Mutating an antibody Fv against a Nocardia VbhA domain protein

The target was an antitoxin VbhA domain-containing protein from Nocardia.

Target sequence: MTEPLPISEEFPDLFDGVPEQEQEAVVQVLASHRLDGMTLTREIVAEAIGYATGELSEAEYDQRVADRAATERG

Starting Fv, with VH and VL each numbered sequentially: VH: EVQLVESGGGLVQPGGSLRLSCAASGFSVSGGPIHWVRQAPGKGLEWVASINTRISLTSYADSVKGRFTISADTSKNTAYLQMNSLRAEDTAVYYCARYTPLITSSGRKAPDFEYWGQGTLVTVSS VL: DIQMTQSPSSLSASVGDRVTITCRASQSIGNVLAWYQQKPGKAPKLLIYSASSLHSGVPSRFSGSRSGTDFTLTISSLQPEDFATYYCQQTKSRWTFGQGTKVEIK

The two are predicted to dock like this:
Amino acid sequence: MTEPLPISEEFPDLFDGVPEQEQEAVVQVLASHRLDGMTLTREIVAEAIGYATGELSEAEYDQRVADRAATERG
Amino acid sequence: EVQLVESGGGLVQPGGSLRLSCAASGFSVSGGPIHWVRQAPGKGLEWVASINTRISLTSYADSVKGRFTISADTSKNTAYLQMNSLRAEDTAVYYCARYTPLITSSGRKAPDFEYWGQGTLVTVSS
Amino acid sequence: DIQMTQSPSSLSASVGDRVTITCRASQSIGNVLAWYQQKPGKAPKLLIYSASSLHSGVPSRFSGSRSGTDFTLTISSLQPEDFATYYCQQTKSRWTFGQGTKVEIK
Repeated sequence: MTEPLPISEEFPDLFDGVPEQEQEAVVQVLASHRLDGMTLTREIVAEAIGYATGELSEAEYDQRVADRAATERG
Repeated sequence: EVQLVESGGGLVQPGGSLRLSCAASGFSVSGGPIHWVRQAPGKGLEWVASINTRISLTSYADSVKGRFTISADTSKNTAYLQMNSLRAEDTAVYYCARYTPLITSSGRKAPDFEYWGQGTLVTVSS
Repeated sequence: DIQMTQSPSSLSASVGDRVTITCRASQSIGNVLAWYQQKPGKAPKLLIYSASSLHSGVPSRFSGSRSGTDFTLTISSLQPEDFATYYCQQTKSRWTFGQGTKVEIK
């Protein structure tokens, strides 16, 4: 069995231009969520990066997470 | 408008301590990373430290690790650099700087230091 | 740490000259490189981000390019206000700067 790719290699374009220290921090958080059973879509990864870098405001990030949860249950 | 104003510089003896402040306006210190960059008289720029409060991440240059601590107080919209065990080679103008993520809807650009304060001078001398 | 080797450390030039400044990264950094201009007593001013993208308000005589780990800042026709010190900075990891290039009047 091959080992799974690191998240930064699964979505390399999303991490383009992100400082390595921030990439590592985001990757660790997302890896923890995956071990807890979350499916990491491209959208989820992009939102986590946007929060970490400041592209998304805290309110914008919270709203996107809430909207996704509602859609998945609906 | 975005502004950064450094304060707290001065003359200090080797082994002493100072705390620098970086007061921000026009943005929140929790809205993205804040950095300290220094420049010794007649020398080039040296990155010193960064803080990203959103992901609880701090980073330091090897030359200051263990002696300097970066922090932020969101209620005062201010970042700080606590400098301990100061040495003569720490003499410099200290700038705080903010990068703005230059992000389009489809791509991410490298962080760059668009906004800088005016600097505050730290002199470490007997 | 990623080291940035900038050359030359200084140069003398006349108004109208084409000026080229180079930085070499000690390892691959992709395009995550910025160029700054600094005049005496002032904070640095961003010129170029992402190796080749011109920051807002920067004159078009400034350009940046990349070949592998070699990065170039070019001023196509030097103007009196361009006499300054120029720095490259890698922004991939720990934000290290080149040592600077002072551009002086000949």

All structures and outcomes here were computed with a structural model, so they are plausible predictions that no measurement has confirmed.

Step 1 was VL K92Y, and predicted binding moved downward from the starting design. In CDR-L3, K92 had made a backbone-to-backbone hydrogen bond with target E20. Tyrosine has the same backbone and the variant could not be placed reliably, so the contacts did not explain the loss.

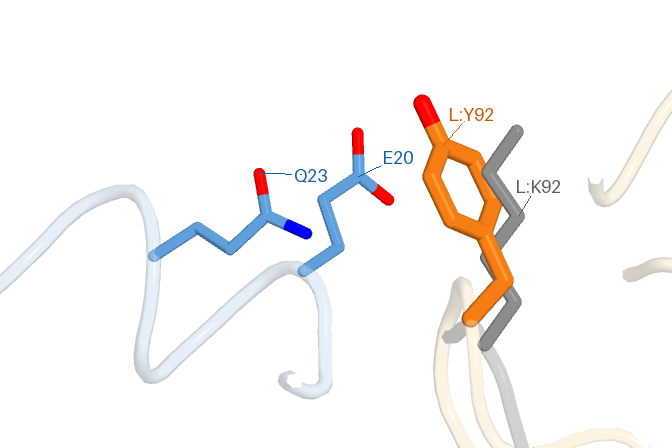
VL K92Y near target E20 and Q23, with the old side chain in gray, the new one in orange and target residues in blue. Throughout, dashed lines are the polar contacts of just the one model drawn; the discussion ignores those that don't recur across predictions.

In step 2, the sequence containing VH R54K was predicted to bind more loosely. This CDR-H2 arginine had rested against target Y51 and hydrogen-bonded to the backbone of target Y51 and L56. Lysine kept the charge but gave no dependable pose, suggesting that arginine's broad, hydrogen-bonding guanidinium group mattered.

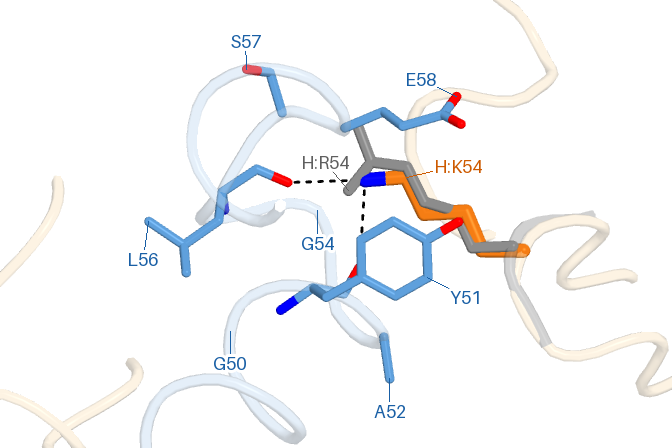
VH R54K beside target Y51, A52 and L56.

With VH R54M/I103K and VL R94S/W95L in step 3, the binder likely ranked far below the running best. Besides the bonds of VH R54, this put at risk VH I103's packing against target E55 and VL W95's against target P19 and Q21; VL R94 had only grazed Q21. The new pose was uncertain, and no single mutation could be blamed.

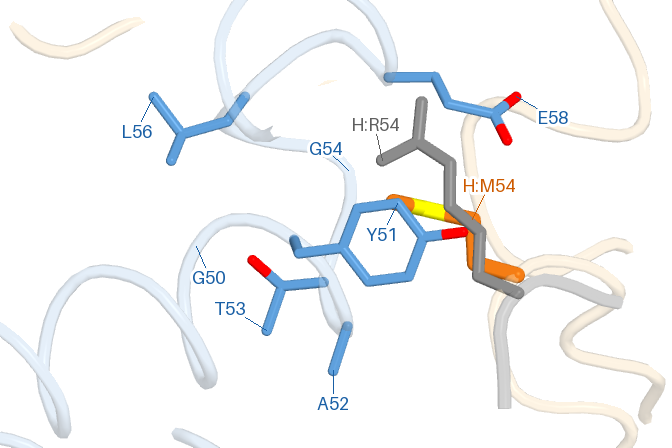
VH R54M, laid onto the earlier pose, near target Y51 and L56.

Per the model, binding after VH N52G in step 4 moved sharply downward. From CDR-H2, N52 had hydrogen-bonded to target E22 and the backbone of target A52. No reliable pose emerged, but glycine has no side chain to offer such bonds and may also have loosened the loop.

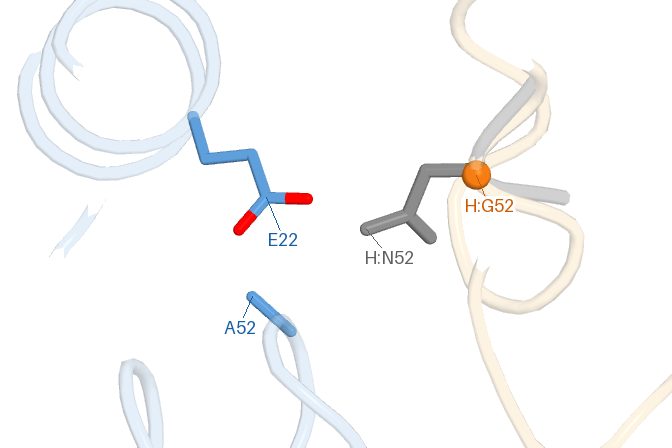
VH N52G, laid onto the earlier pose, with target E22 and A52.

In step 5, the sequence containing VH S59R bound more loosely in the model. The small CDR-H2 serine had just brushed target Q21. Arginine may have crowded that edge, though the variant's placement was too uncertain to tell.

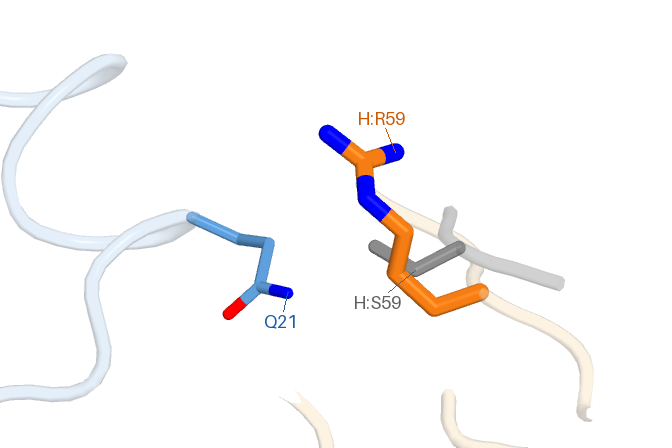
VH S59R next to target Q21.

With VL K92W in step 7's place still untried, step 6 made VH G32Q/R54W/R108I and VL V32S, and the binder likely ranked far below the running best. VH G32 and VL V32 had been marginal contacts, whereas VH R108 in CDR-H3 had lain against target V18 and I49 and formed a salt bridge with target E55. Removing both arginines plausibly cost polar contacts, but the effects were inseparable and the pose unresolved.

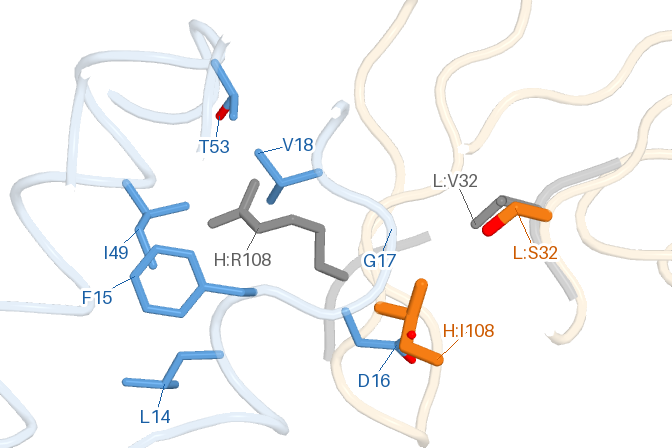
VH R108I and VL V32S, laid onto the earlier pose, near target G17, V18 and I49.

After VL K92W in step 7, modelled binding moved steeply downward. There was no trustworthy pose to show whether the backbone bond to target E20 survived. Together with tyrosine, this suggested that bulky aromatics suited the position less than a flexible, positive lysine beside a glutamate.

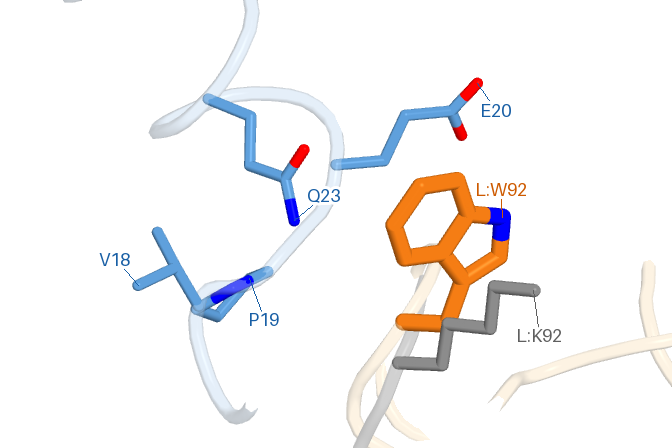
VL K92W near target P19, E20 and Q23.

In step 8, the sequence containing VH P111I was predicted to bind with about unchanged tightness. The CDR-H3 proline had sat against target P19, while isoleucine found no lasting contact. VH P101 gained packing against target G54, perhaps compensating. The mutation was not kept.

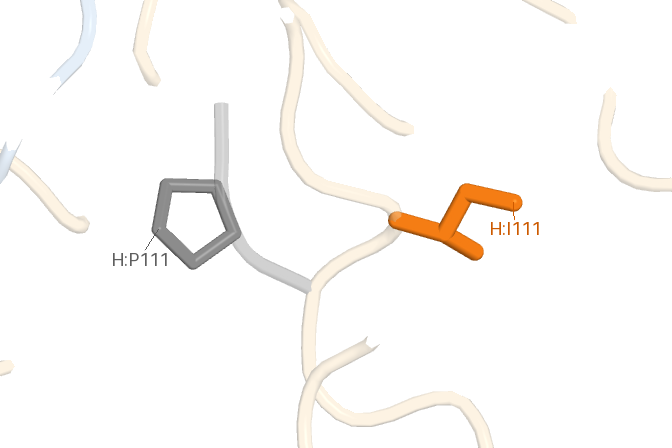
VH P111I, with the old binder laid onto the new pose and no target residue close enough to draw.

With VL R94N in step 9, the binder likely ranked alongside the running best. Asparagine turned a glancing contact with target Q21 into a hydrogen bond, but VH I103, R108 and P111 lost their packing against target E55, V18 and P19, respectively. These changes may have cancelled, and the starting design remained the running best.

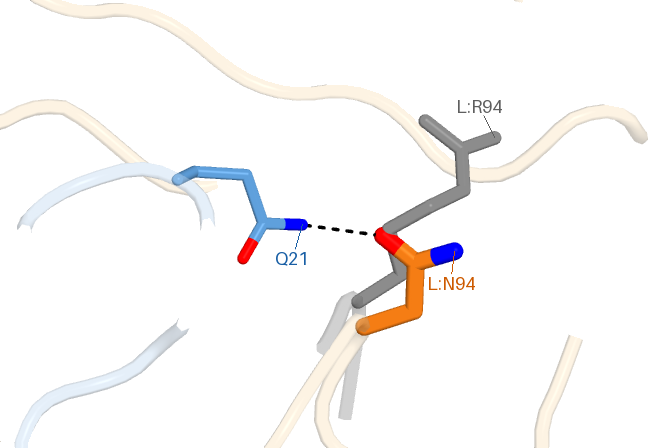
VL R94N beside target Q21.

Per the model, binding after VH P111Y in step 10 moved strongly upward. Where proline had met only target P19, tyrosine lay across G17, V18, P19 and T53. Its broad ring apparently covered a surface that neither proline nor isoleucine could span. VH I55 gained packing against target A25, and VH Y99 against E22 and T53, although VH N52 lost its bond to E22, and VH I103 and R108 their packing against E55 and V18. This variant became the running best.

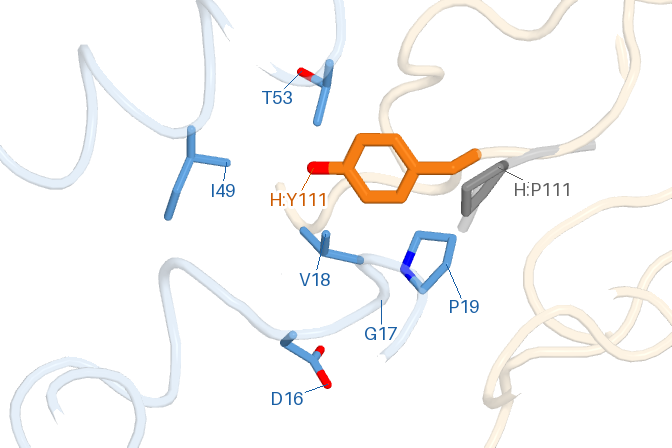
VH P111Y with target G17, V18, P19 and T53.

In step 11, the sequence containing VL R94Y was predicted to bind more tightly. Tyrosine kept the hydrogen bond that this position's backbone now made to target Q21, and added packing against that residue, a plausible source of the gain. VL S93 also gained a bond to Q21, while VL W95 lost its packing there. The mutation was carried forward.

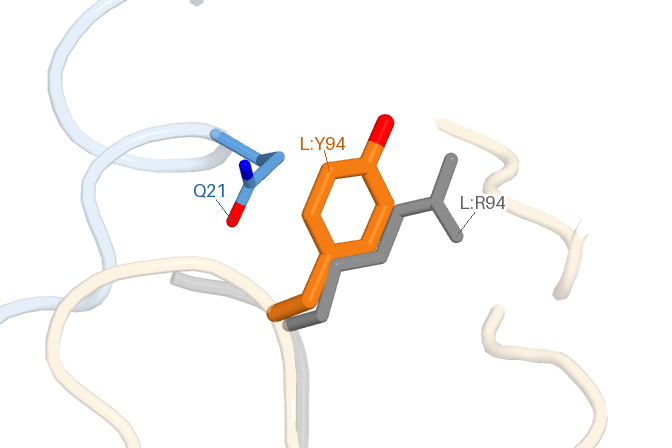
VL R94Y beside target Q21.

With VH G32N/Y99N/P101N and VL K92V in step 12, the binder likely ranked far below the running best. None of the asparagines held a stable contact, whereas VH Y99 had hydrogen-bonded to target E22 and VH P101 had leaned on target E55. VL V92 kept the backbone bond to target E20 but lacked the salt bridge that lysine made in the running best. Salt bridges from VH R108 to target D16 and VH K109 to target E55 also disappeared, and new hydrogen bonds from VH N52 and R108 evidently did not compensate.

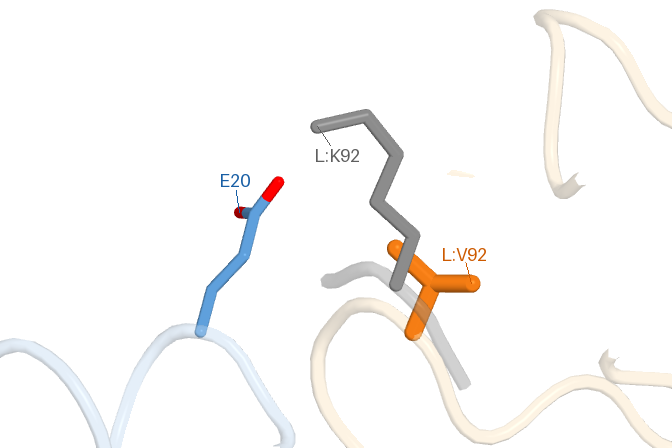
VL K92V next to target E20.

After VH G31R/Y99R/K109L and VL K92S in step 13, computed binding moved far downward. VH G31 had only skimmed target G54, but the other mutations replaced the hydrogen-bond partner of target E22 and the lysines paired with target E55 and E20. Lost charge pairing may have contributed, though the model could not settle on a pose.

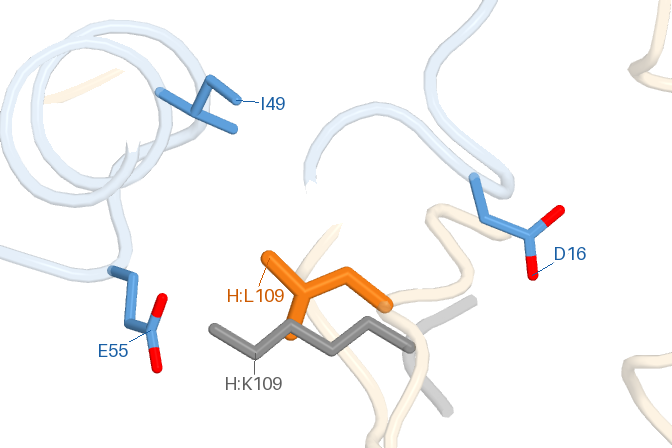
VH K109L, laid onto the earlier pose, near target D16, I49 and E55.

In step 14, the sequence containing VH R54L bound much more loosely in the model. Leucine packed against target Y51 and A52 but could not make arginine's hydrogen bonds to the backbone of Y51 and L56. Read with the lysine result, this implied that neither packing nor charge alone could replace those bonds.

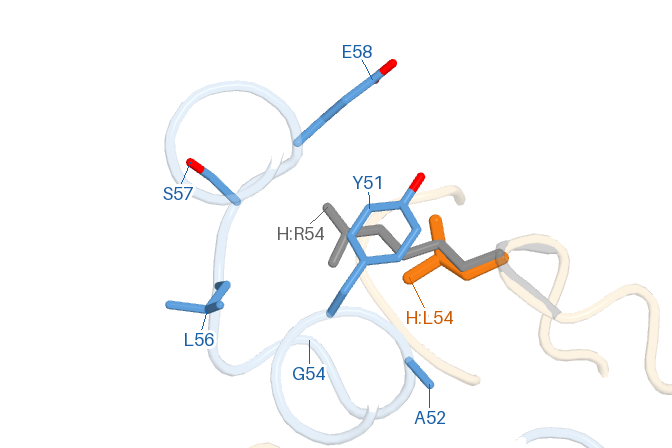
VH R54L with target Y51, A52 and L56.

With VH I55V/Y99Q and VL V32Q/Y94L in step 15, the binder likely ranked above the running best. VH V55 stayed against target A25 and A52 while leaving E22, and VH Q99 kept the hydrogen bond to E22 without the ring's packing. In CDR-L1, VL Q32 packed against target G17 and bonded to its backbone, where valine had hardly reached. VL L94 preserved tyrosine's contacts with target Q21. The added bond may have helped, but no mutation was isolated, and all four were carried forward.

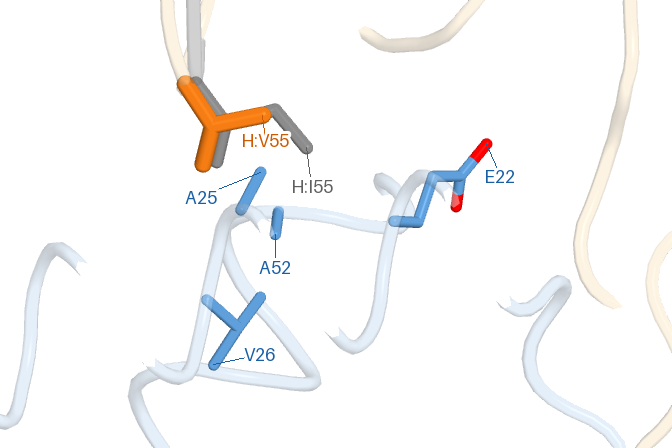
VH I55V near target E22, A25 and A52.

Per the model, binding after VH G31R/P33I/Q99R/K109L in step 16 moved sharply downward. In CDR-H1, R31 found no steady partner and I33 met target T53. VH R99 formed a salt bridge with target E22, while VH L109 kept packing against target E55 but lost the charge pair. The pose shifted, breaking VL K92's salt bridge to target E20 and VL L94's backbone bond to Q21. The new contacts seemingly could not offset that disruption.

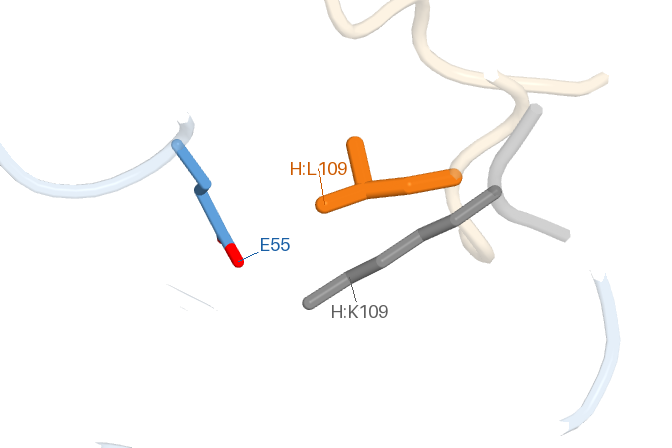
VH K109L beside target E55.

The best design overall came from step 15. It carried VH I55V/Y99Q/P111Y and VL V32Q/R94L, had a confidently modelled interface, and was predicted to bind far better than the start.

Final sequence: VH: EVQLVESGGGLVQPGGSLRLSCAASGFSVSGGPIHWVRQAPGKGLEWVASINTRVSLTSYADSVKGRFTISADTSKNTAYLQMNSLRAEDTAVYYCARQTPLITSSGRKAYDFEYWGQGTLVTVSS VL: DIQMTQSPSSLSASVGDRVTITCRASQSIGNQLAWYQQKPGKAPKLLIYSASSLHSGVPSRFSGSRSGTDFTLTISSLQPEDFATYYCQQTKSLWTFGQGTKVEIK

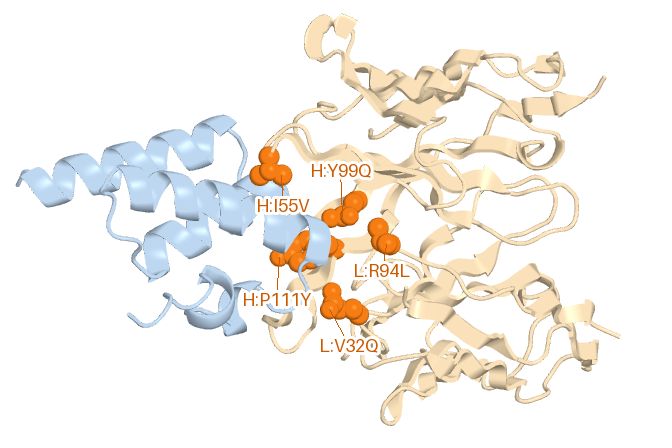
The whole final complex, with the target in pale blue, the binder in pale orange and side chains that differ from the start as orange spheres.

For this target, the predictions favored a binder that hydrogen-bonded to exposed backbone and covered the surface around target G17 to P19. The clearest preferences were tyrosine at VH 111 for broad packing, arginine at VH 54 for the backbone of target Y51 and L56, and asparagine at VH 52 for that of target A52. VL 94 did well with tyrosine or leucine against target Q21, and lysines at VL 92 and VH 109 paired with target E20 and E55.

Support for that leucine and for VH K109 came only from combined mutations, as did support for a neutral hydrogen-bond donor at VH 99, glutamine at VL 32, a compact hydrophobic residue at VH 55 and tryptophan at VL 95. The predictions disfavored aromatics at VL 92, glycine at VH 52, arginine at VH 59 and every tested replacement of VH R54. More tentatively, they argued against arginine at VH 99 and against giving up the lysines that faced the target's glutamates.